User: I have a nanobody designed against an oxidoreductase-like domain-containing protein from Burkholderiales, possibly just one domain of it. How does it sit?

Target: MISDDALQQWTPTERREAQALVRAVLDRARTLGVALSDPPPEPTNCCDSDCIGCVWEAYCGEVAYWRDESILRWTD

Starting design: EVQLVESGGGVVQPGGSLRLSCVASRIIVSYDDMAWYRQTPGNQRDWLATILSDGFPPYADSVKGRFTVSRDNAKNTVYLQMNSLRPEDTALYYCRDDDYEYWGQGTLVTVSS

Predicted structure:
């Protein structure tokens, strides 16, 4: 199981990292029996002219925020 | 009992590279989440990188892009490849098994000109 240090300090910068962090947070909550809010929805559309980095940067930030709030539910 | 033995530390110039090894016994490293930490005198141990049991390796911001964690299942060994080393990377480096919460004894890395 991922350590608290890694879970707290991981900063996702791309799609695959954000997806892995969501899984890690959900797995920890399931093990602890803690209910969480829904994770941020994954974007389904890209920017019209360039999809690299635009929607996924925002998603990474949302996942990091959701991770921080989730950790507070099982730590005080 | 679980044993983790780090090796590969030494003295290196800024900009240099080192590869640390963590050889495990009484566990199978590919089944566990394995991590690297470092510690300077008077401070707590800082998390650097983890290699999850599924092989995905999250990194701390301070080392992302410079350090790479990997494992060799045949040798039951986890590696930390450190590139572009800086004087602030000078520390005692520890391997940890996150599932058993067991620490190695550490290997010293010194980066100085």
């Amino acid at each position: 199981m991922i350590s608290d240090d890694a879970l707290q300090q991981w900063t996702p910068t791309e799609r695959r990292e954000a997806q892995a962090l969501v899984r890690a947070v959900l797995d920890r909550a399931r093990t602890l029996g803690v209910a969480l809010s829904d994770p941020p929805p994954e974007p389904t559309n890209c920017c019209d002219s360039d999809c690299i980095g635009c929607v996924w940067e925002a998603y990474c930030g949302e996942v990091a925020y959701w991770r921080d709030e989730s950790i507070l539910r099982w730590t005080d | 009992e679980v044993q983790l033995v780090e090796s590969g530390g030494g003295v290196v110039q800024p900009g240099g590279s080192l590869r640390l090894s963590c050889v495990a016994s009484r566990i199978i490293v590919s089944y566990d989440d394995m991590a690297w930490y470092r510690q300077t005198p008077g401070n707590q141990r800082d998390w650097l990188a983890t290699i999850l049991s599924d092989g995905f390796p999250p990194y701390a911001d301070s080392v992302k892009g410079r350090f790479t964690v990997s494992r060799d299942n045949a040798k039951n060994t986890v590696y930390l490849q450190m590139n572009s080393l800086r004087p602030e990377d000078t520390a005692l480096y520890y391997c940890r098994d996150d599932d058993y919460e067991y620490w190695g004894q550490g290997t010293l890395v010194t980066v100085s000109s």

Advisor: The structures and binding effects here are all computed, never measured. Numbering is sequential along each chain, without an antibody scheme.

The binder's CDR1 and CDR3 loops meet the target's N-terminal Met1, Ile2 and Ser3. Framework Tyr37 and Trp47 lie against the target helix carrying Asp5, while CDR2 covers target Ile2, Trp10, Glu17 and Ala20. Framework Asp61 and Lys64 add polar contacts.

User: The first step changes Asp99 to Leu in CDR3. The aspartate hydrogen-bonds to the backbone of target Met1. Is binding up, down or flat?

Advisor: Down, in the prediction. The complex has no reliable placement, so the new contacts are unknown. Leucine's side chain cannot make that hydrogen bond, which may explain the loss.

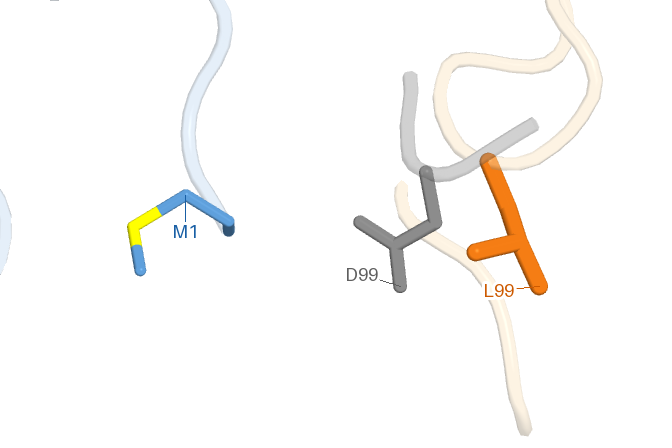
Asp99 to Leu near target Met1, with the old side chain gray, the new one orange and target residues blue. Each close-up shows one of several predicted models, with close polar atoms joined by dashes; some don't hold up in repeat predictions, and the text doesn't count them.

User: In CDR1, Asp33 rests on target Met1 and hydrogen-bonds to the backbone of Met1 and Ile2. Does Asp33 to Asn leave affinity intact?

Advisor: Yes, predicted affinity is intact. Asparagine keeps only the bond to Met1, so the charge and other contacts seem dispensable. The starting design remains the running best.

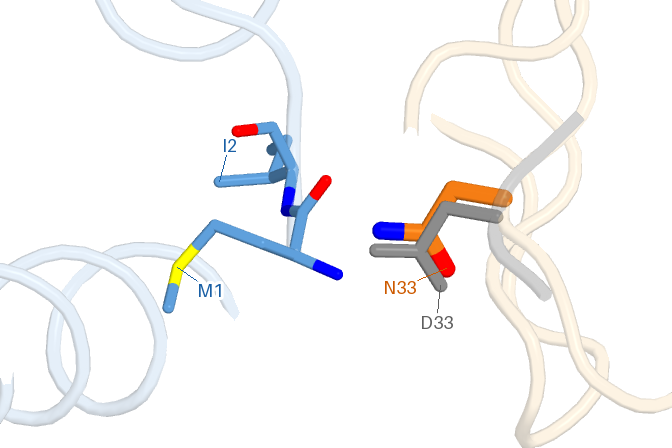
Asp33 to Asn, with target Met1 and Ile2.

User: Pro58 in CDR2 lies against target Trp10. Is Pro58 to Phe an upgrade?

Advisor: No, it is modelled as a sidegrade and is not kept. The ring touches target Ile2, Ala6 and Trp10, and binder Tyr37 and Asp98 gain hydrogen bonds to Ser3. The added contacts bring no clear benefit.

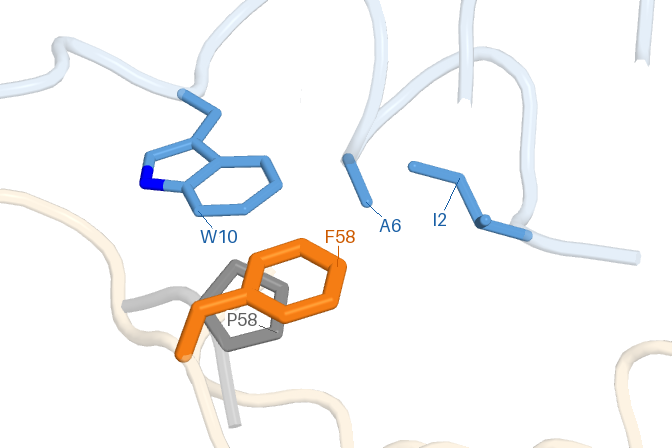
Pro58 to Phe, with target Ile2, Ala6 and Trp10.

User: Back at Asp33, with its bonds to target Met1 and Ile2, what does Asp33 to Ala do to binding strength?

Advisor: Predicted strength increases, making this the running best. Alanine simply touches Met1, and binder Asp98 loses its packing against target Ser3. Burying a polar group, whether aspartate or asparagine, may cost more here than its hydrogen bonds repay.

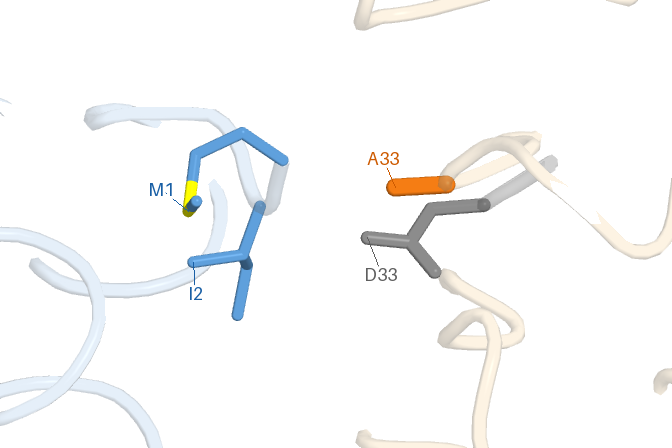
Asp33 to Ala, with target Met1 and Ile2.

User: Phe56 in CDR2 covers target Trp10, Arg16, Glu17 and Ala20. Is binding preserved, improved or reduced after Phe56 to Leu?

Advisor: Preserved, as computed, so the running best stands. Leucine reaches only Arg16 and Glu17, while binder Asp98 regains target Ser3. The aromatic ring appears unnecessary.

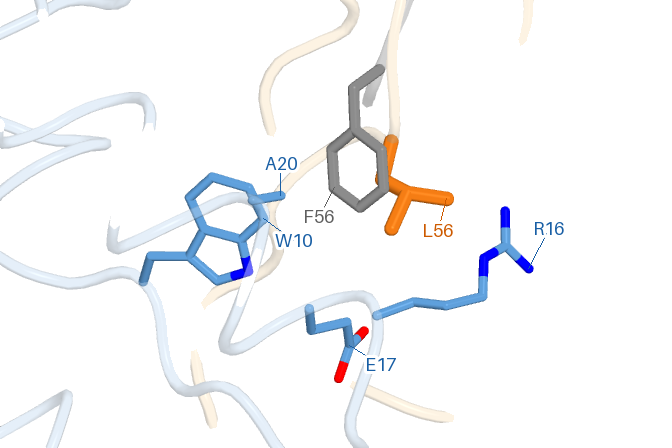
Phe56 to Leu, with target Trp10, Arg16, Glu17 and Ala20.

User: Pro58 still rests on target Trp10. Up, down or flat after Pro58 to Ala?

Advisor: Predicted binding is up, and the replacement is carried forward. Alanine keeps the contact, binder Trp47 now reaches Trp10 too, and Asp98 packs against target Ser3. A smaller, less constrained residue may let its neighbours settle closer.

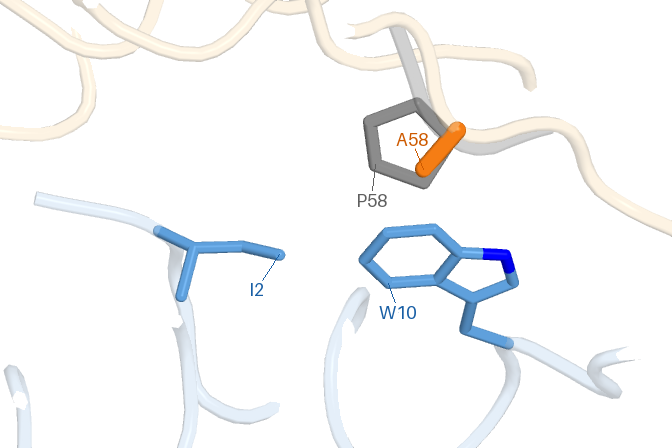
Pro58 to Ala, with target Ile2 and Trp10.

User: Does Phe56 to Val, swapping out the ring on target Trp10, Arg16, Glu17 and Ala20, leave affinity intact?

Advisor: Predicted affinity actually increases, and Val56 joins the running best. It touches Trp10, Glu17 and Ala20. Elsewhere, binder Ala33 shifts from target Met1 to Ile2, Tyr37 bonds to Ser3, and Trp47 gains Asp5. Being shorter than phenylalanine or leucine, valine perhaps allows snugger seating.

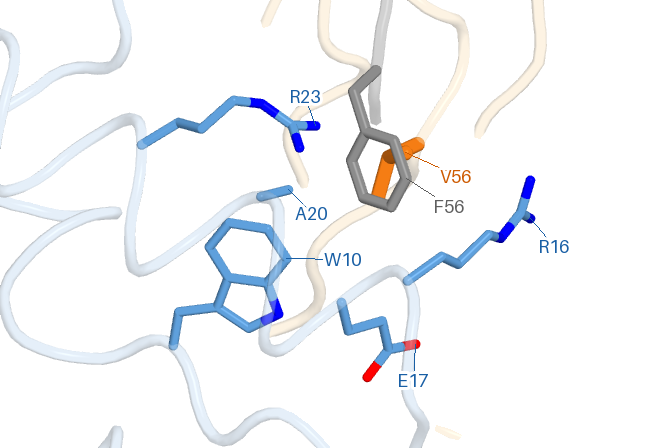
Phe56 to Val, with target Trp10, Arg16, Glu17, Ala20 and Arg23.

User: Leu52 in CDR2 nestles against target Ile2 and Trp10. Is Leu52 to Trp an upgrade?

Advisor: No, it is a large predicted downgrade and is dropped. No dependable binding arrangement emerges. The bulky indole probably overfills the space between these hydrophobic residues.

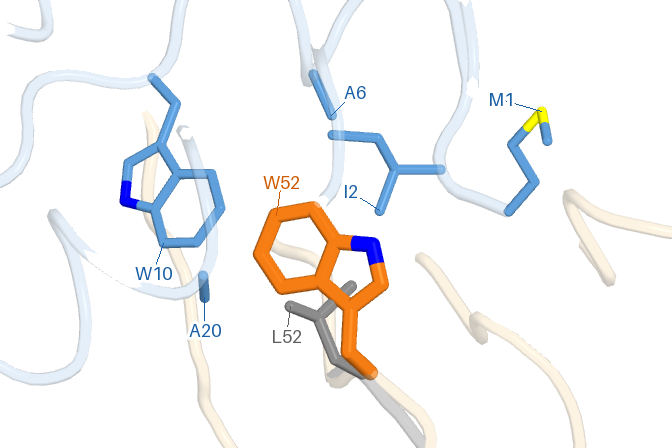
Leu52 to Trp, laid onto the earlier design's pose, with target Met1, Ile2, Ala6, Trp10 and Ala20.

User: Tyr59 in CDR2 only grazes target Trp10. How does Tyr59 to Phe affect binding strength?

Advisor: It is expected to be essentially unaffected, and tyrosine stays. Phenylalanine brushes Trp10 just as lightly, suggesting the hydroxyl contributes little.

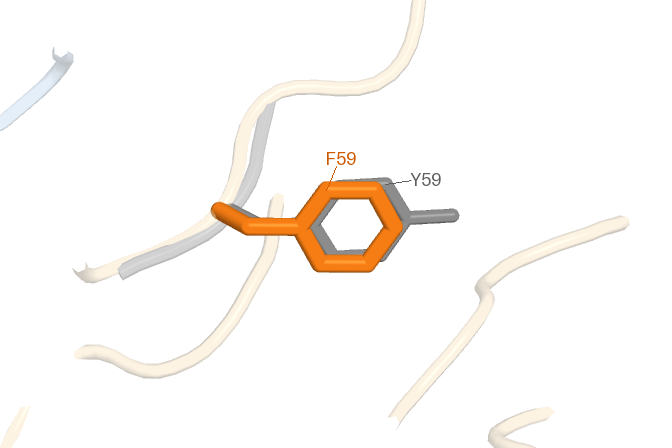
Tyr59 to Phe, with no target residue close enough to draw.

User: Asp54 in CDR2 forms a salt bridge with target Arg23. Does Asp54 to Tyr preserve, improve or reduce binding?

Advisor: It reduces predicted binding, so aspartate stays. Tyrosine lies against Arg23, but a neutral ring apparently cannot make up for the lost charge pair.

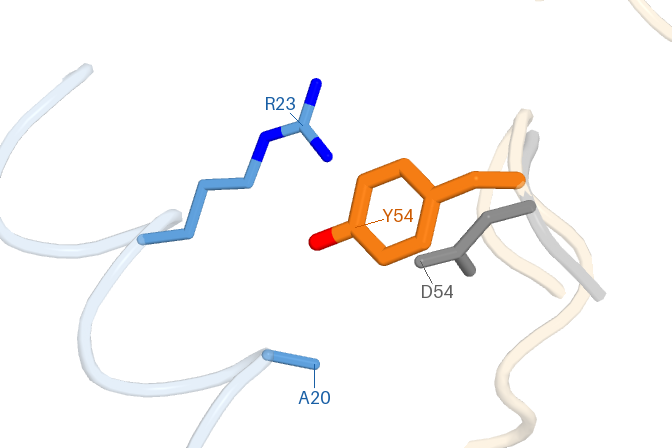
Asp54 to Tyr, with target Ala20 and Arg23.

User: Pro57 in CDR2 lightly brushes target Trp10, Arg16 and Glu17. Up, down or flat with Pro57 to Val?

Advisor: Up, by computation, giving a new running best. Valine only skims Trp10 and Glu17, but the backbone of binder Asp54 gains a hydrogen bond to Arg16. Removing proline's constraint may let the loop adjust.

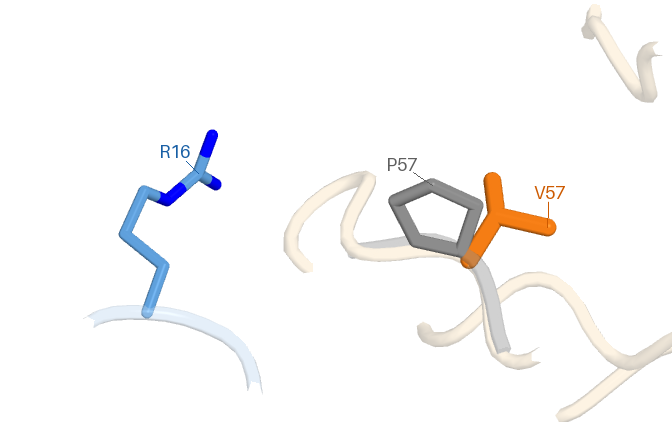
Pro57 to Val, with target Arg16.

User: Ala58 sits on target Trp10. Does affinity stay intact with Ala58 to Ile?

Advisor: No, predicted affinity drops sharply, and alanine is retained. Isoleucine still touches Trp10, but binder Leu52 and Val56 lose it, and the Asp54 bond to target Arg16 disappears. The extra bulk may prop the loop away.

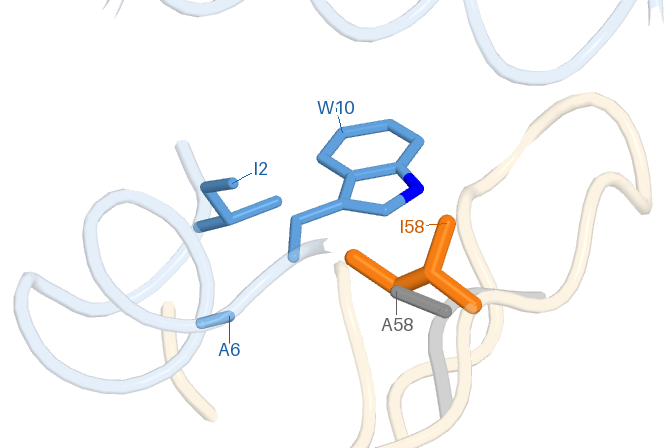
Ala58 to Ile, with target Ile2, Ala6 and Trp10.

User: Val56 now contacts target Trp10, Arg16, Glu17 and Ala20. Is going back, Val56 to Phe, an upgrade?

Advisor: No, it is modelled as a large downgrade, so valine stays. Phenylalanine touches the same residues, yet binder Ala33 slips from target Ile2 to Met1, Trp47 loses Asp5, and Asp54 loses Arg16. The ring seems to disturb seating across the interface.

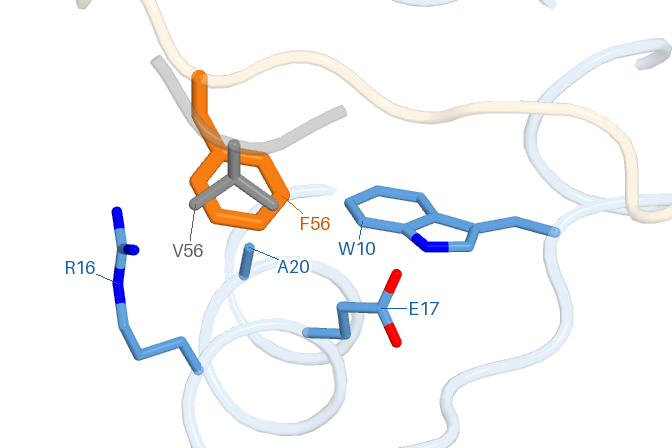
Val56 to Phe, with target Trp10, Arg16, Glu17 and Ala20.

User: Arg96 in CDR3 makes only slight contact with target Ser3. What is the impact of Arg96 to Ser?

Advisor: Predicted binding strength decreases, and the replacement is discarded. Serine has no consistent target contact. Binder Asp32 gains a bond to the backbone of target Met1, but Asp99 loses its own, and Asp98 loses Ile2. Arginine may help position these acidic CDR3 neighbours.

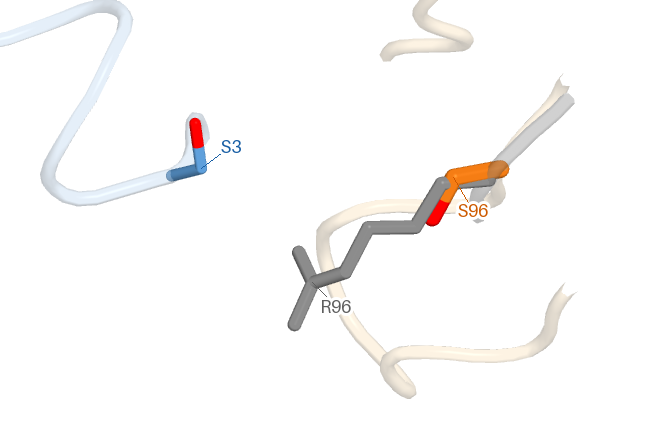
Arg96 to Ser, with target Ser3.

User: With Ala58 still against target Trp10, is binding preserved, improved or reduced by Ala58 to Met?

Advisor: Greatly reduced in the prediction, leaving the running best unchanged. Methionine reaches target Ile2 and Trp10, but binder Leu52 loses both and Asp54 loses Arg16. Crowding is plausible, as with isoleucine. Phenylalanine's neutral result comes from a comparison with proline, before the loop's other changes.

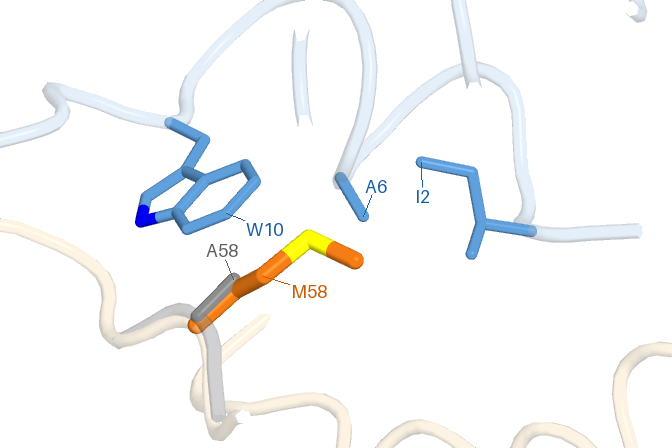
Ala58 to Met, with target Ile2, Ala6 and Trp10.

User: Asp98 in CDR3 packs against target Ile2 and Ser3 and hydrogen-bonds to the Ser3 backbone. Up, down or flat after Asp98 to Gly?

Advisor: Far down, as predicted, so aspartate stays. Glycine merely grazes target Met1, and a new bond from binder Asp32 to the Met1 backbone does not compensate. Losing the side chain likely removes an anchor and may loosen the loop.

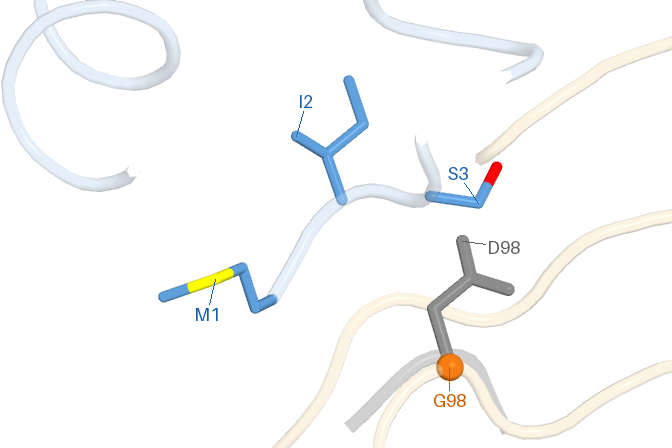
Asp98 to Gly, with target Met1, Ile2 and Ser3.

User: Which design is best overall?

Advisor: The one combining Asp33 to Ala, Phe56 to Val, Pro57 to Val and Pro58 to Ala. Its interface is modelled with confidence, and its predicted binding is far better than the starting design's.

Final design: EVQLVESGGGVVQPGGSLRLSCVASRIIVSYDAMAWYRQTPGNQRDWLATILSDGVVAYADSVKGRFTVSRDNAKNTVYLQMNSLRPEDTALYYCRDDDYEYWGQGTLVTVSS

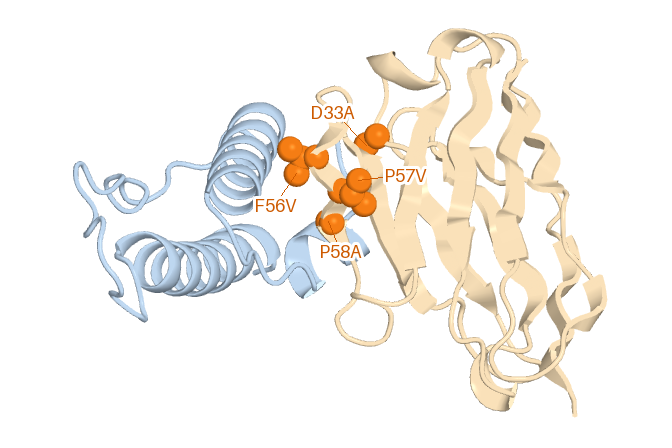
The whole final complex, with the target pale blue, the binder pale orange and side chains that differ from the start as orange spheres.

User: What does this target want from a binder?

Advisor: The predictions favor compact nonpolar side chains around target Ile2 and Trp10: Ala33, Leu52, Val56 and Ala58, with valine rather than proline at 57. They also favor keeping acidic partners: Asp54 for target Arg23, and Asp98 and Asp99 for the N-terminal backbone, apparently supported by binder Arg96.

The framework contributes too, although no step varies it. Tyr37 bonds to target Ser3 and Asp5, Trp47 covers Asp5, Ala6 and Gln9, Asp61 bonds to Thr11, and Lys64 pairs with Thr13 and Glu17.

The predictions discourage stripping away those acidic anchors or adding bulk at 52, 56 or 58 in the final loop. A larger residue can touch as much of the target, or more, while costing its neighbours their contacts.